Target, an FeS cluster biogenesis domain-containing protein from Nitrospirota: MNTPDTTTPAPVVTLSESAVKEVKRLINVQGMTEGGLRLGVKGGGCSGLSYTINFDDKIGQYDAVYDIEGIKVIVDAKSAIYLQGTQLDFQKDLMGGQFKFVNPNANKTCGCGESFSA

Starting nanobody, numbered sequentially along the chain: DVQLVESGGGSVQAGGSLRLSCAASGKTLRLAIMGWFRQAPGKEREGVAAGSRYYGNRYYADSVKGRFTVSLDNAENTVYLQMNSLKPEDTALYYCAASTEIIIGRIGDDDMDYWGQGTQVTVSS

Backbone model:
Amino acid sequence: MNTPDTTTPAPVVTLSESAVKEVKRLINVQGMTEGGLRLGVKGGGCSGLSYTINFDDKIGQYDAVYDIEGIKVIVDAKSAIYLQGTQLDFQKDLMGGQFKFVNPNANKTCGCGESFSA
Amino acid sequence: DVQLVESGGGSVQAGGSLRLSCAASGKTLRLAIMGWFRQAPGKEREGVAAGSRYYGNRYYADSVKGRFTVSLDNAENTVYLQMNSLKPEDTALYYCAASTEIIIGRIGDDDMDYWGQGTQVTVSS
């Protein structure tokens, strides 16, 4: 009887079923066979945080890499701090859809500079 | 590895219309957002309009809603800005911009990976 190894760390971020489906669709549309889903956070201070989703074939020395439902998910060390405990979701609507990070503790933005909401 | 080339700028009387075009070339398959920024003399560059290449989402600055329309032709890798009911306040250098990232939250000029050279729009009263 094999004893399972219980030291495997949980991913800092999770993906909903709908997000998994949409990520796989986008990977296929872009023709990627190697690489993964990079999740990141940029901004801060008065402007608030913006989440980023990119398809990336490069893994740096300080990246955390997870296998989530067959998707290679890549998070750099700085972004991991902000993404801890969040879930990537995809919400389809009649006009298309959008990705969303569900994080109840980090949703404030402010209007520094010129921009528009995504 | 992506080049953006704007066209369609010029001079027009207030109340008039112009249509800007921006063609992308190079490694365009991964562009996720294309859009328009503008900079008037003595002002910071501001976002005008943008569209998702993956979804039907379109975004507008409050100052242009109802007057400007952004559209995308993904087959031609081109983004357009139809500008109607132009005002002297719309006078600016208009830049095409694009990003490879899907961005959730505020989209600003520091989020764009590629920029065009700009095309001048002048609206006389």

All structures and binding effects below were computed, and none was measured.

## Design 1

The binder received p.Tyr55Phe in CDR2 and p.Thr100Ser in CDR3. Tyr55 had hydrogen-bonded to target Glu22 and lain against Phe90, Gly97 and Phe99, while Thr100 only grazed target Asn54. The pair seemed to diminish predicted affinity sharply. The pose shifted, moving the new phenylalanine toward target Leu26, Leu37 and Ile53. The missing hydroxyl may have been what held the ring beside Glu22.

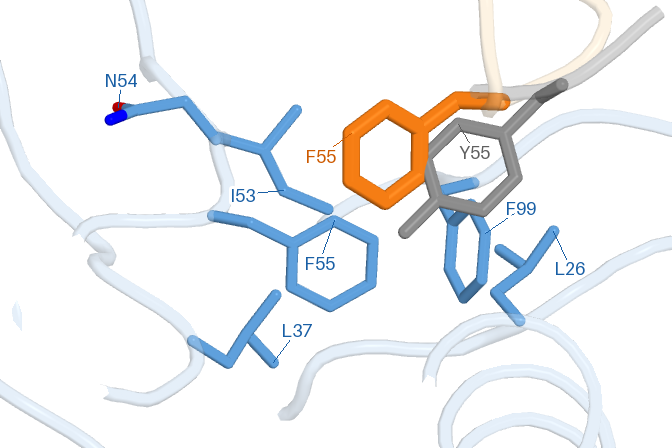
p.Tyr55Phe near target Leu26, Ile53 and Phe99, with the old binder laid onto the new pose (old side chain gray, new orange, target blue). Each close-up shows one of several predicted models, with close polar atoms joined by dashes; the description keeps to bonds found in a majority of the models.

## Design 2

This design combined p.Asn57Glu in CDR2 with p.Glu101Ala and p.Gly108Glu in CDR3. Glu101 had formed a salt bridge with target Lys42 and rested on Thr52 and Asn54; the other two contributed little contact. The predicted effect on binding was strongly unfavorable. Glu108 paired with target Lys42, but the pose shifted and binder Ile104 lost its backbone bond to target Tyr51. Alanine was perhaps too small to support the loop.

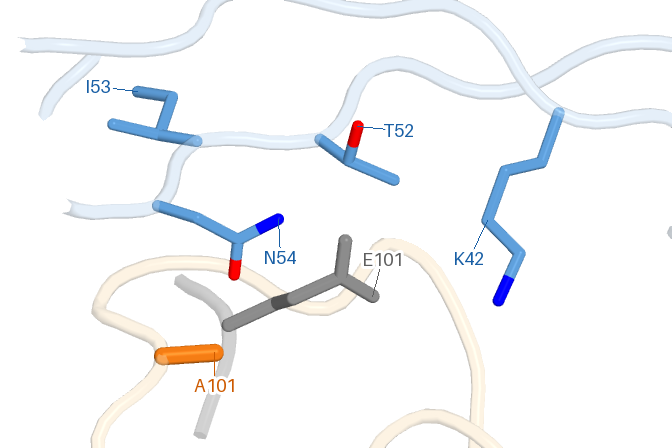
p.Glu101Ala with target Lys42, Thr52, Ile53 and Asn54.

## Design 3

The mutations were p.Asn57Gln, p.Arg106His and p.Gly108Glu. Asn57 had brushed target Gly97, the backbone of CDR3's Arg106 had bonded to target Ser50, and Gly108 had no steady partner. In the model, this form performed better than the baseline and replaced it. Gln57 hydrogen-bonded to the backbone of target Gly97, and the His106 backbone reached both Lys42 and Ser50. These bonds may have outweighed the loss of binder Glu101's salt bridge.

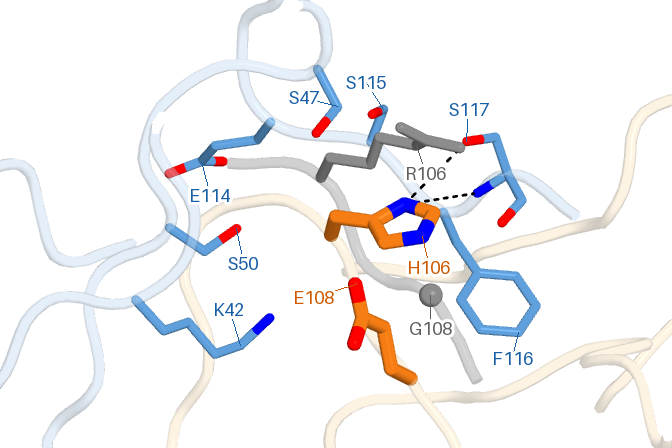
p.Arg106His and p.Gly108Glu with target Lys42, Ser50 and Ser117.

## Design 4

CDR1 took p.Leu29Arg, and CDR2 took p.Tyr54Asp and p.Tyr55Asp. Leu29 had skimmed target Val29 and Gln30, Tyr54 had covered Leu26 and bonded to Gln30, and Tyr55 had sat between Glu22 and Phe99. Together they greatly weakened the predicted interaction. Arg29 found the target backbone, but the tyrosines' bonds to Gln30 and Glu22 vanished. Short, charged aspartates probably suited this largely hydrophobic surface poorly.

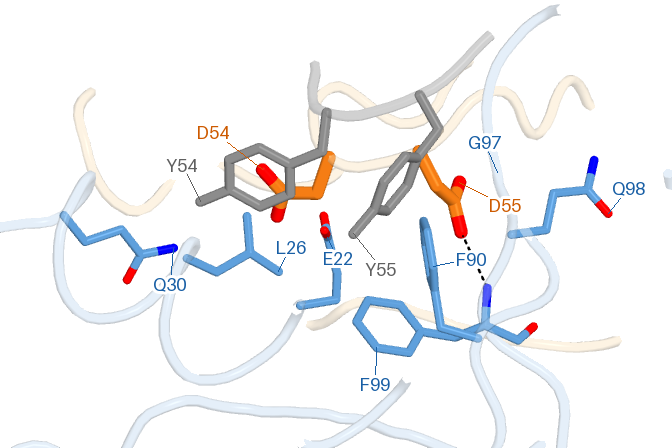
p.Tyr54Asp and p.Tyr55Asp with target Glu22, Leu26, Gln30 and Phe99.

## Design 5

p.Tyr55Ala came with p.Ile107Leu in CDR3. Tyr55 had its usual contacts around target Glu22 and Phe99, whereas Ile107 had no steady partner in this baseline. The mutations seemed to diminish predicted affinity. The binder adopted a different pose, with Ala55 against target Ile53 and Leu107 unengaged. Losing the ring likely removed an anchor.

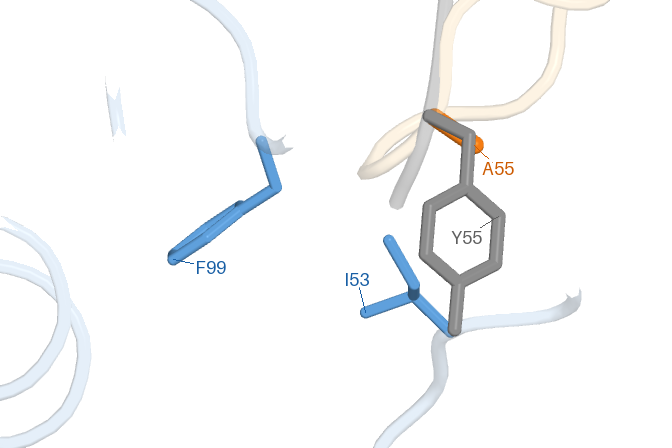
p.Tyr55Ala with target Ile53 and Phe99, the old binder laid onto the new pose.

## Design 6

Two CDR3 neighbors changed, through p.Glu101Leu and p.Ile102Thr. Glu101 had rested on target Thr52 and Asn54, and Ile102 had paired backbones with Ile53 while contacting Phe99. The computed effect was strongly unfavorable. In a shifted pose, Leu101 kept only target Asn54, and Thr102 held Ile53 but lost Phe99. A smaller, polar residue at 102 plausibly covered that hydrophobic patch less well.

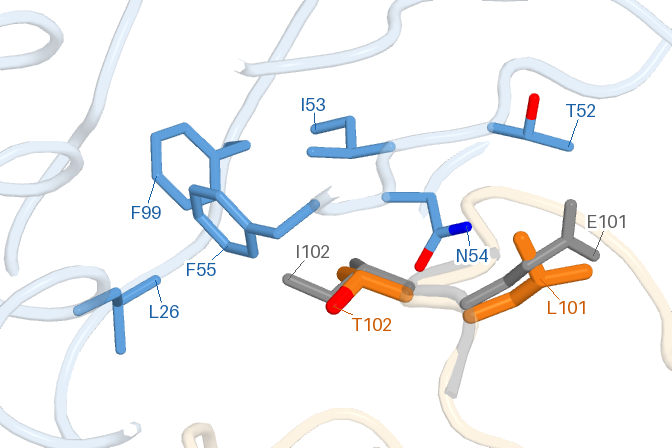
p.Ile102Thr and p.Glu101Leu with target Thr52, Ile53, Asn54 and Phe99.

## Design 7

p.Glu101Thr and p.Asp109Ala removed two acids from CDR3. Glu101 had lain on target Thr52 and Asn54, while Asp109 had no lasting contact. This form was predicted to outperform the baseline and was carried forward. Thr101 kept both neighbors and hydrogen-bonded to target Asn54, as binder Thr100 ceased to do so. A compact polar side chain seemed to fit here, though Ala109 may have helped indirectly.

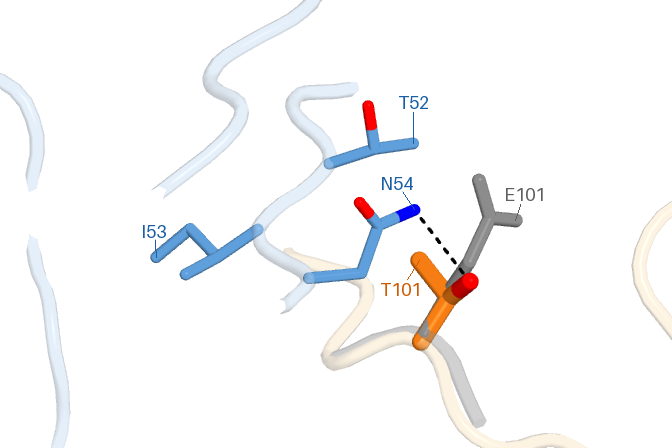
p.Glu101Thr with target Thr52, Ile53 and Asn54.

## Design 8

The mutations were p.Gly56Pro in CDR2 and p.Glu108Gly. Gly56 had paired backbones with target Met95, and Glu108 had by now formed a salt bridge with Lys42. They left the predicted interaction about the same, and the baseline stayed. Both bonds went, but Pro56 met target Gly96, and the shifted pose brought binder Phe37, Ala50 and Tyr59 onto target Phe116. The added packing may have offset the losses.

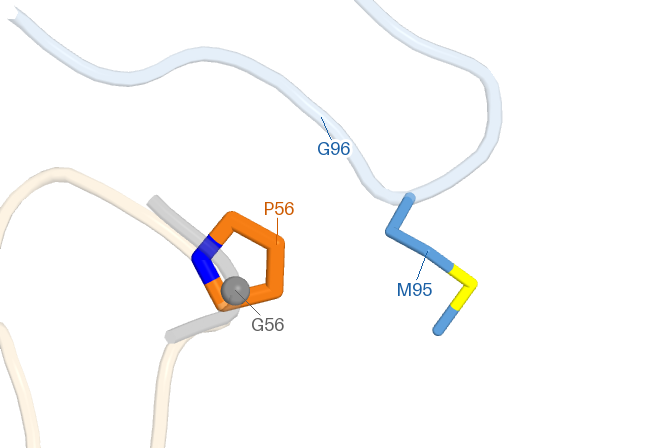
p.Gly56Pro with target Met95 and Gly96.

## Design 9

CDR3 received p.His106Met and p.Asp111Leu. His106 had bonded to target Ser50 through its backbone, and Asp111 had formed a salt bridge with Lys42. The pair seemed to leave predicted affinity intact and was not kept. Met106 preserved the backbone bond, which needs no particular side chain. Leu111 still leaned on target Lys42, suggesting that packing could stand in for the charge pair.

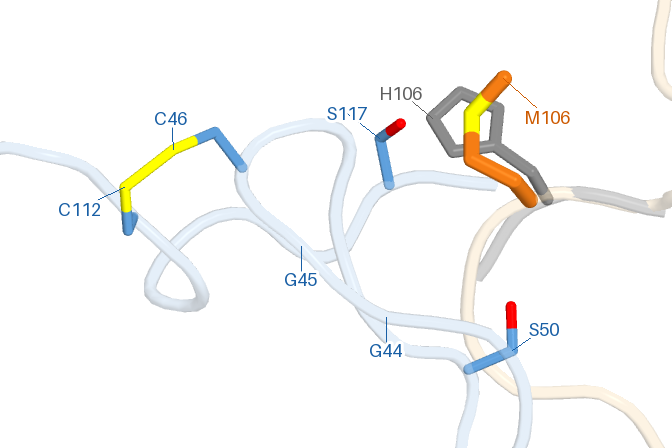
p.His106Met with target Cys46, Ser50 and Ser117.

## Design 10

This design carried p.Leu29Ser in CDR1, p.Arg53Val and p.Tyr59His in CDR2, and p.Ser99Thr in CDR3. Only Leu29 had a steady contact, with target Gln30. The predicted effect was favorable, and all four entered the baseline. His59 settled against target Glu114 and Phe116, and binder Ala50 also met Phe116, while Ser29 drew back from Gln30. Better coverage of the target's C-terminal loop was a plausible cause, though no mutation was tested alone.

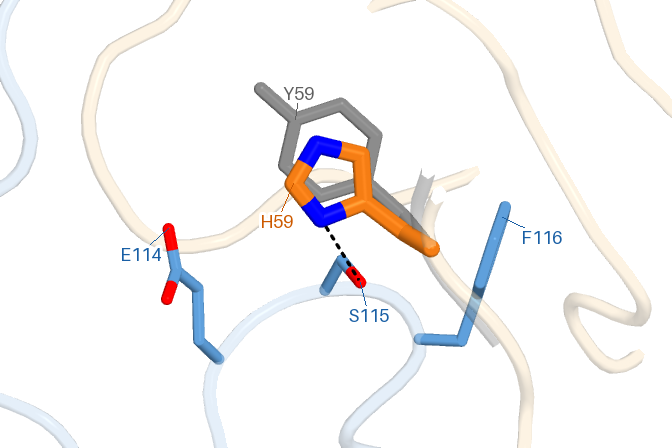
p.Tyr59His with target Glu114, Ser115 and Phe116.

## Design 11

p.Tyr55Ser, p.Gln57Asn and p.Ile102Tyr were combined. Tyr55 had engaged target Glu22, Phe90 and Phe99, Gln57 the Gly97 backbone, and Ile102 both Ile53 and Phe99. In the model, this form performed far worse than the baseline. Tyr102 retained the isoleucine's contacts and Asn57 bonded to target Glu114, but Ser55 made only glancing contact. Its hydroxyl, without the ring, was probably too short in reach for Glu22.

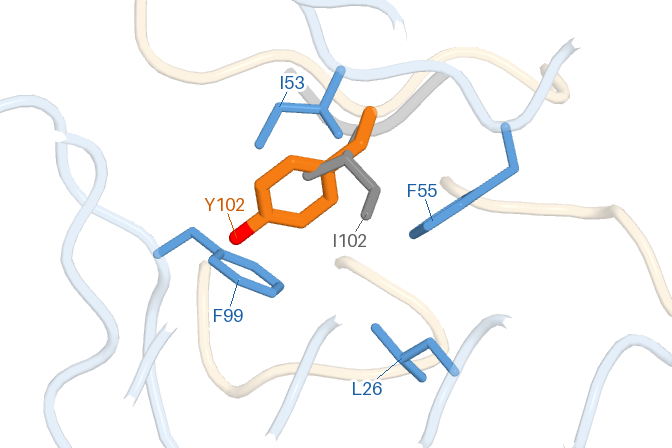
p.Ile102Tyr with target Leu26, Ile53, Phe55 and Phe99.

## Design 12

p.Tyr54Leu joined p.Ile103Pro and p.Asp111Ser in CDR3. Tyr54 had contacted target Leu26 and Gln30, Ile103 had grazed Lys42 and Tyr51, and Asp111 had paired with Lys42. The set greatly weakened the predicted interaction. Leu54 kept target Leu26 but not the Gln30 bond, Ser111 disengaged, and the pose shifted. Proline may also have distorted the stretch of CDR3 that pairs with the target strand.

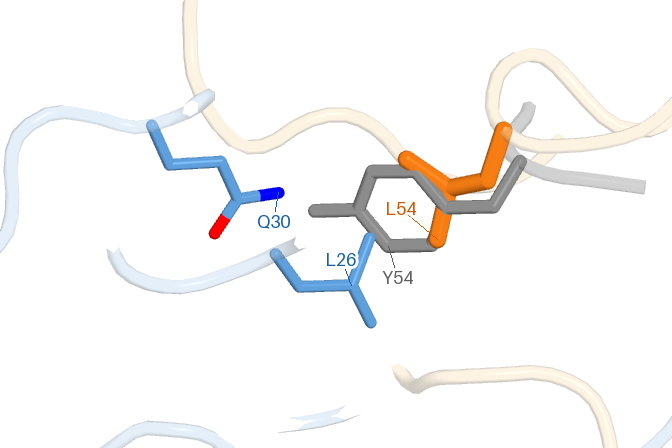
p.Tyr54Leu with target Leu26 and Gln30.

## Design 13

p.Arg30Leu in CDR1 accompanied p.Tyr55Met. Arg30 had touched target Gln30 and bonded to the backbone of target Phe55, while Tyr55 had bonded to Glu22. The pair seemed to diminish predicted affinity severely. Leu30 stayed on target Gln30 and Met55 lay against Gln98 and Phe99, but both hydrogen bonds were gone. Hydrophobic bulk alone apparently could not replace these donors.

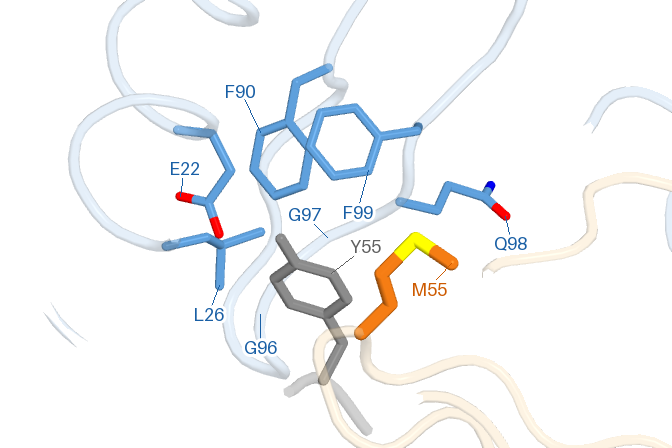
p.Tyr55Met with target Glu22, Phe90, Gln98 and Phe99.

## Design 14

The mutations were p.Arg30Ile, p.Tyr54Gln, p.Ile103Tyr and p.Asp111Asn. Arg30, Tyr54 and Asp111 had bonded to target Phe55, Gln30 and Lys42 respectively, and Ile103 had made only slight contact. The computed effect was strongly unfavorable. Ile30 nearly disengaged, Gln54 bonded to target Arg25, and Asn111 kept a hydrogen bond to Lys42. Tyr103 spread over target Tyr51, Ile53 and Phe101 in a shifted pose, possibly crowding binder Ile104, which lost its packing against Tyr51.

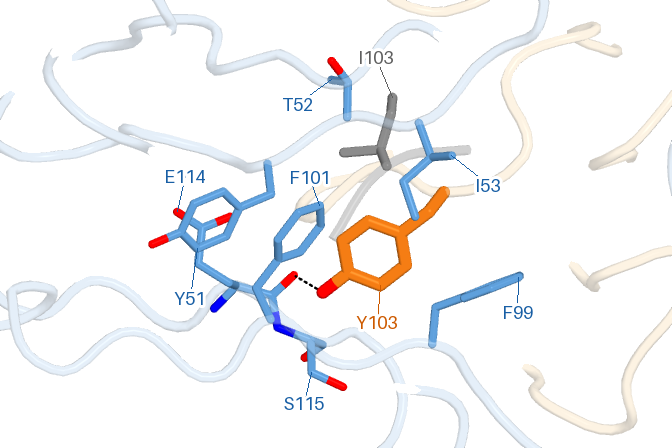
p.Ile103Tyr with target Tyr51, Ile53 and Phe101.

## Design 15

CDR3 took p.Thr101Leu, p.Ile103Leu and p.Asp111Tyr. Thr101 had hydrogen-bonded to target Asn54, Ile103 had brushed Lys42 and Tyr51, and Asp111 had paired with Lys42. This form was predicted to perform far worse than the baseline. Leu103 reached target Tyr51, Ile53 and Phe101, and Tyr111 bonded to Ser50, but Leu101 could not bond to Asn54. The pose shifted and binder Ala50 and His59 left target Phe116, so the local gains probably came at the wider interface's expense.

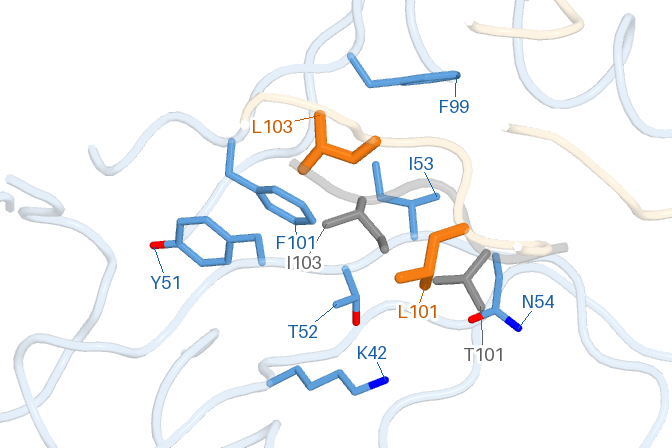
p.Thr101Leu and p.Ile103Leu with target Tyr51, Thr52, Ile53, Asn54 and Phe101.

## Overall result

Design 10, which also carried the mutations of designs 3 and 7, was the best. It was predicted to bind far better than the start, with a confidently modelled interface.

Final sequence: DVQLVESGGGSVQAGGSLRLSCAASGKTSRLAIMGWFRQAPGKEREGVAAGSVYYGQRHYADSVKGRFTVSLDNAENTVYLQMNSLKPEDTALYYCAATTTIIIGHIEADDMDYWGQGTQVTVSS

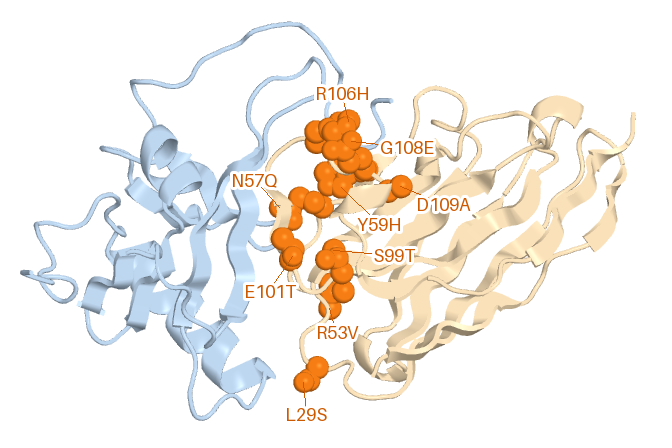
The final complex, target pale blue and binder pale orange, with side chains that differ from the start as orange spheres.

The predictions favored a CDR3 paired backbone to backbone with target Tyr51 and Ile53, with hydrophobic Ile102 and Ile104 covering target Phe99 and small, polar Thr101 bonding to Asn54. In CDR2 they favored Tyr54 and Tyr55, whose rings packed while their hydroxyls could reach target Gln30 and Glu22. Binder Arg30 and Gln57 supplied long donors to the target backbone, and binder Phe37, Ala50, His59 and Ile107 gathered around target Phe116. Acids at binder 108 and 111 suited target Lys42, though either could be lost in some combination, and position 106 tolerated methionine.

The predictions argued against replacing binder Arg30, Tyr54, Tyr55, Ile102 or Ile103, and against alanine or leucine at 101. Each of those mutations came with others, so individual blame remained uncertain. The most repeated warning was at Tyr55, where every design carrying a substitute fared worse.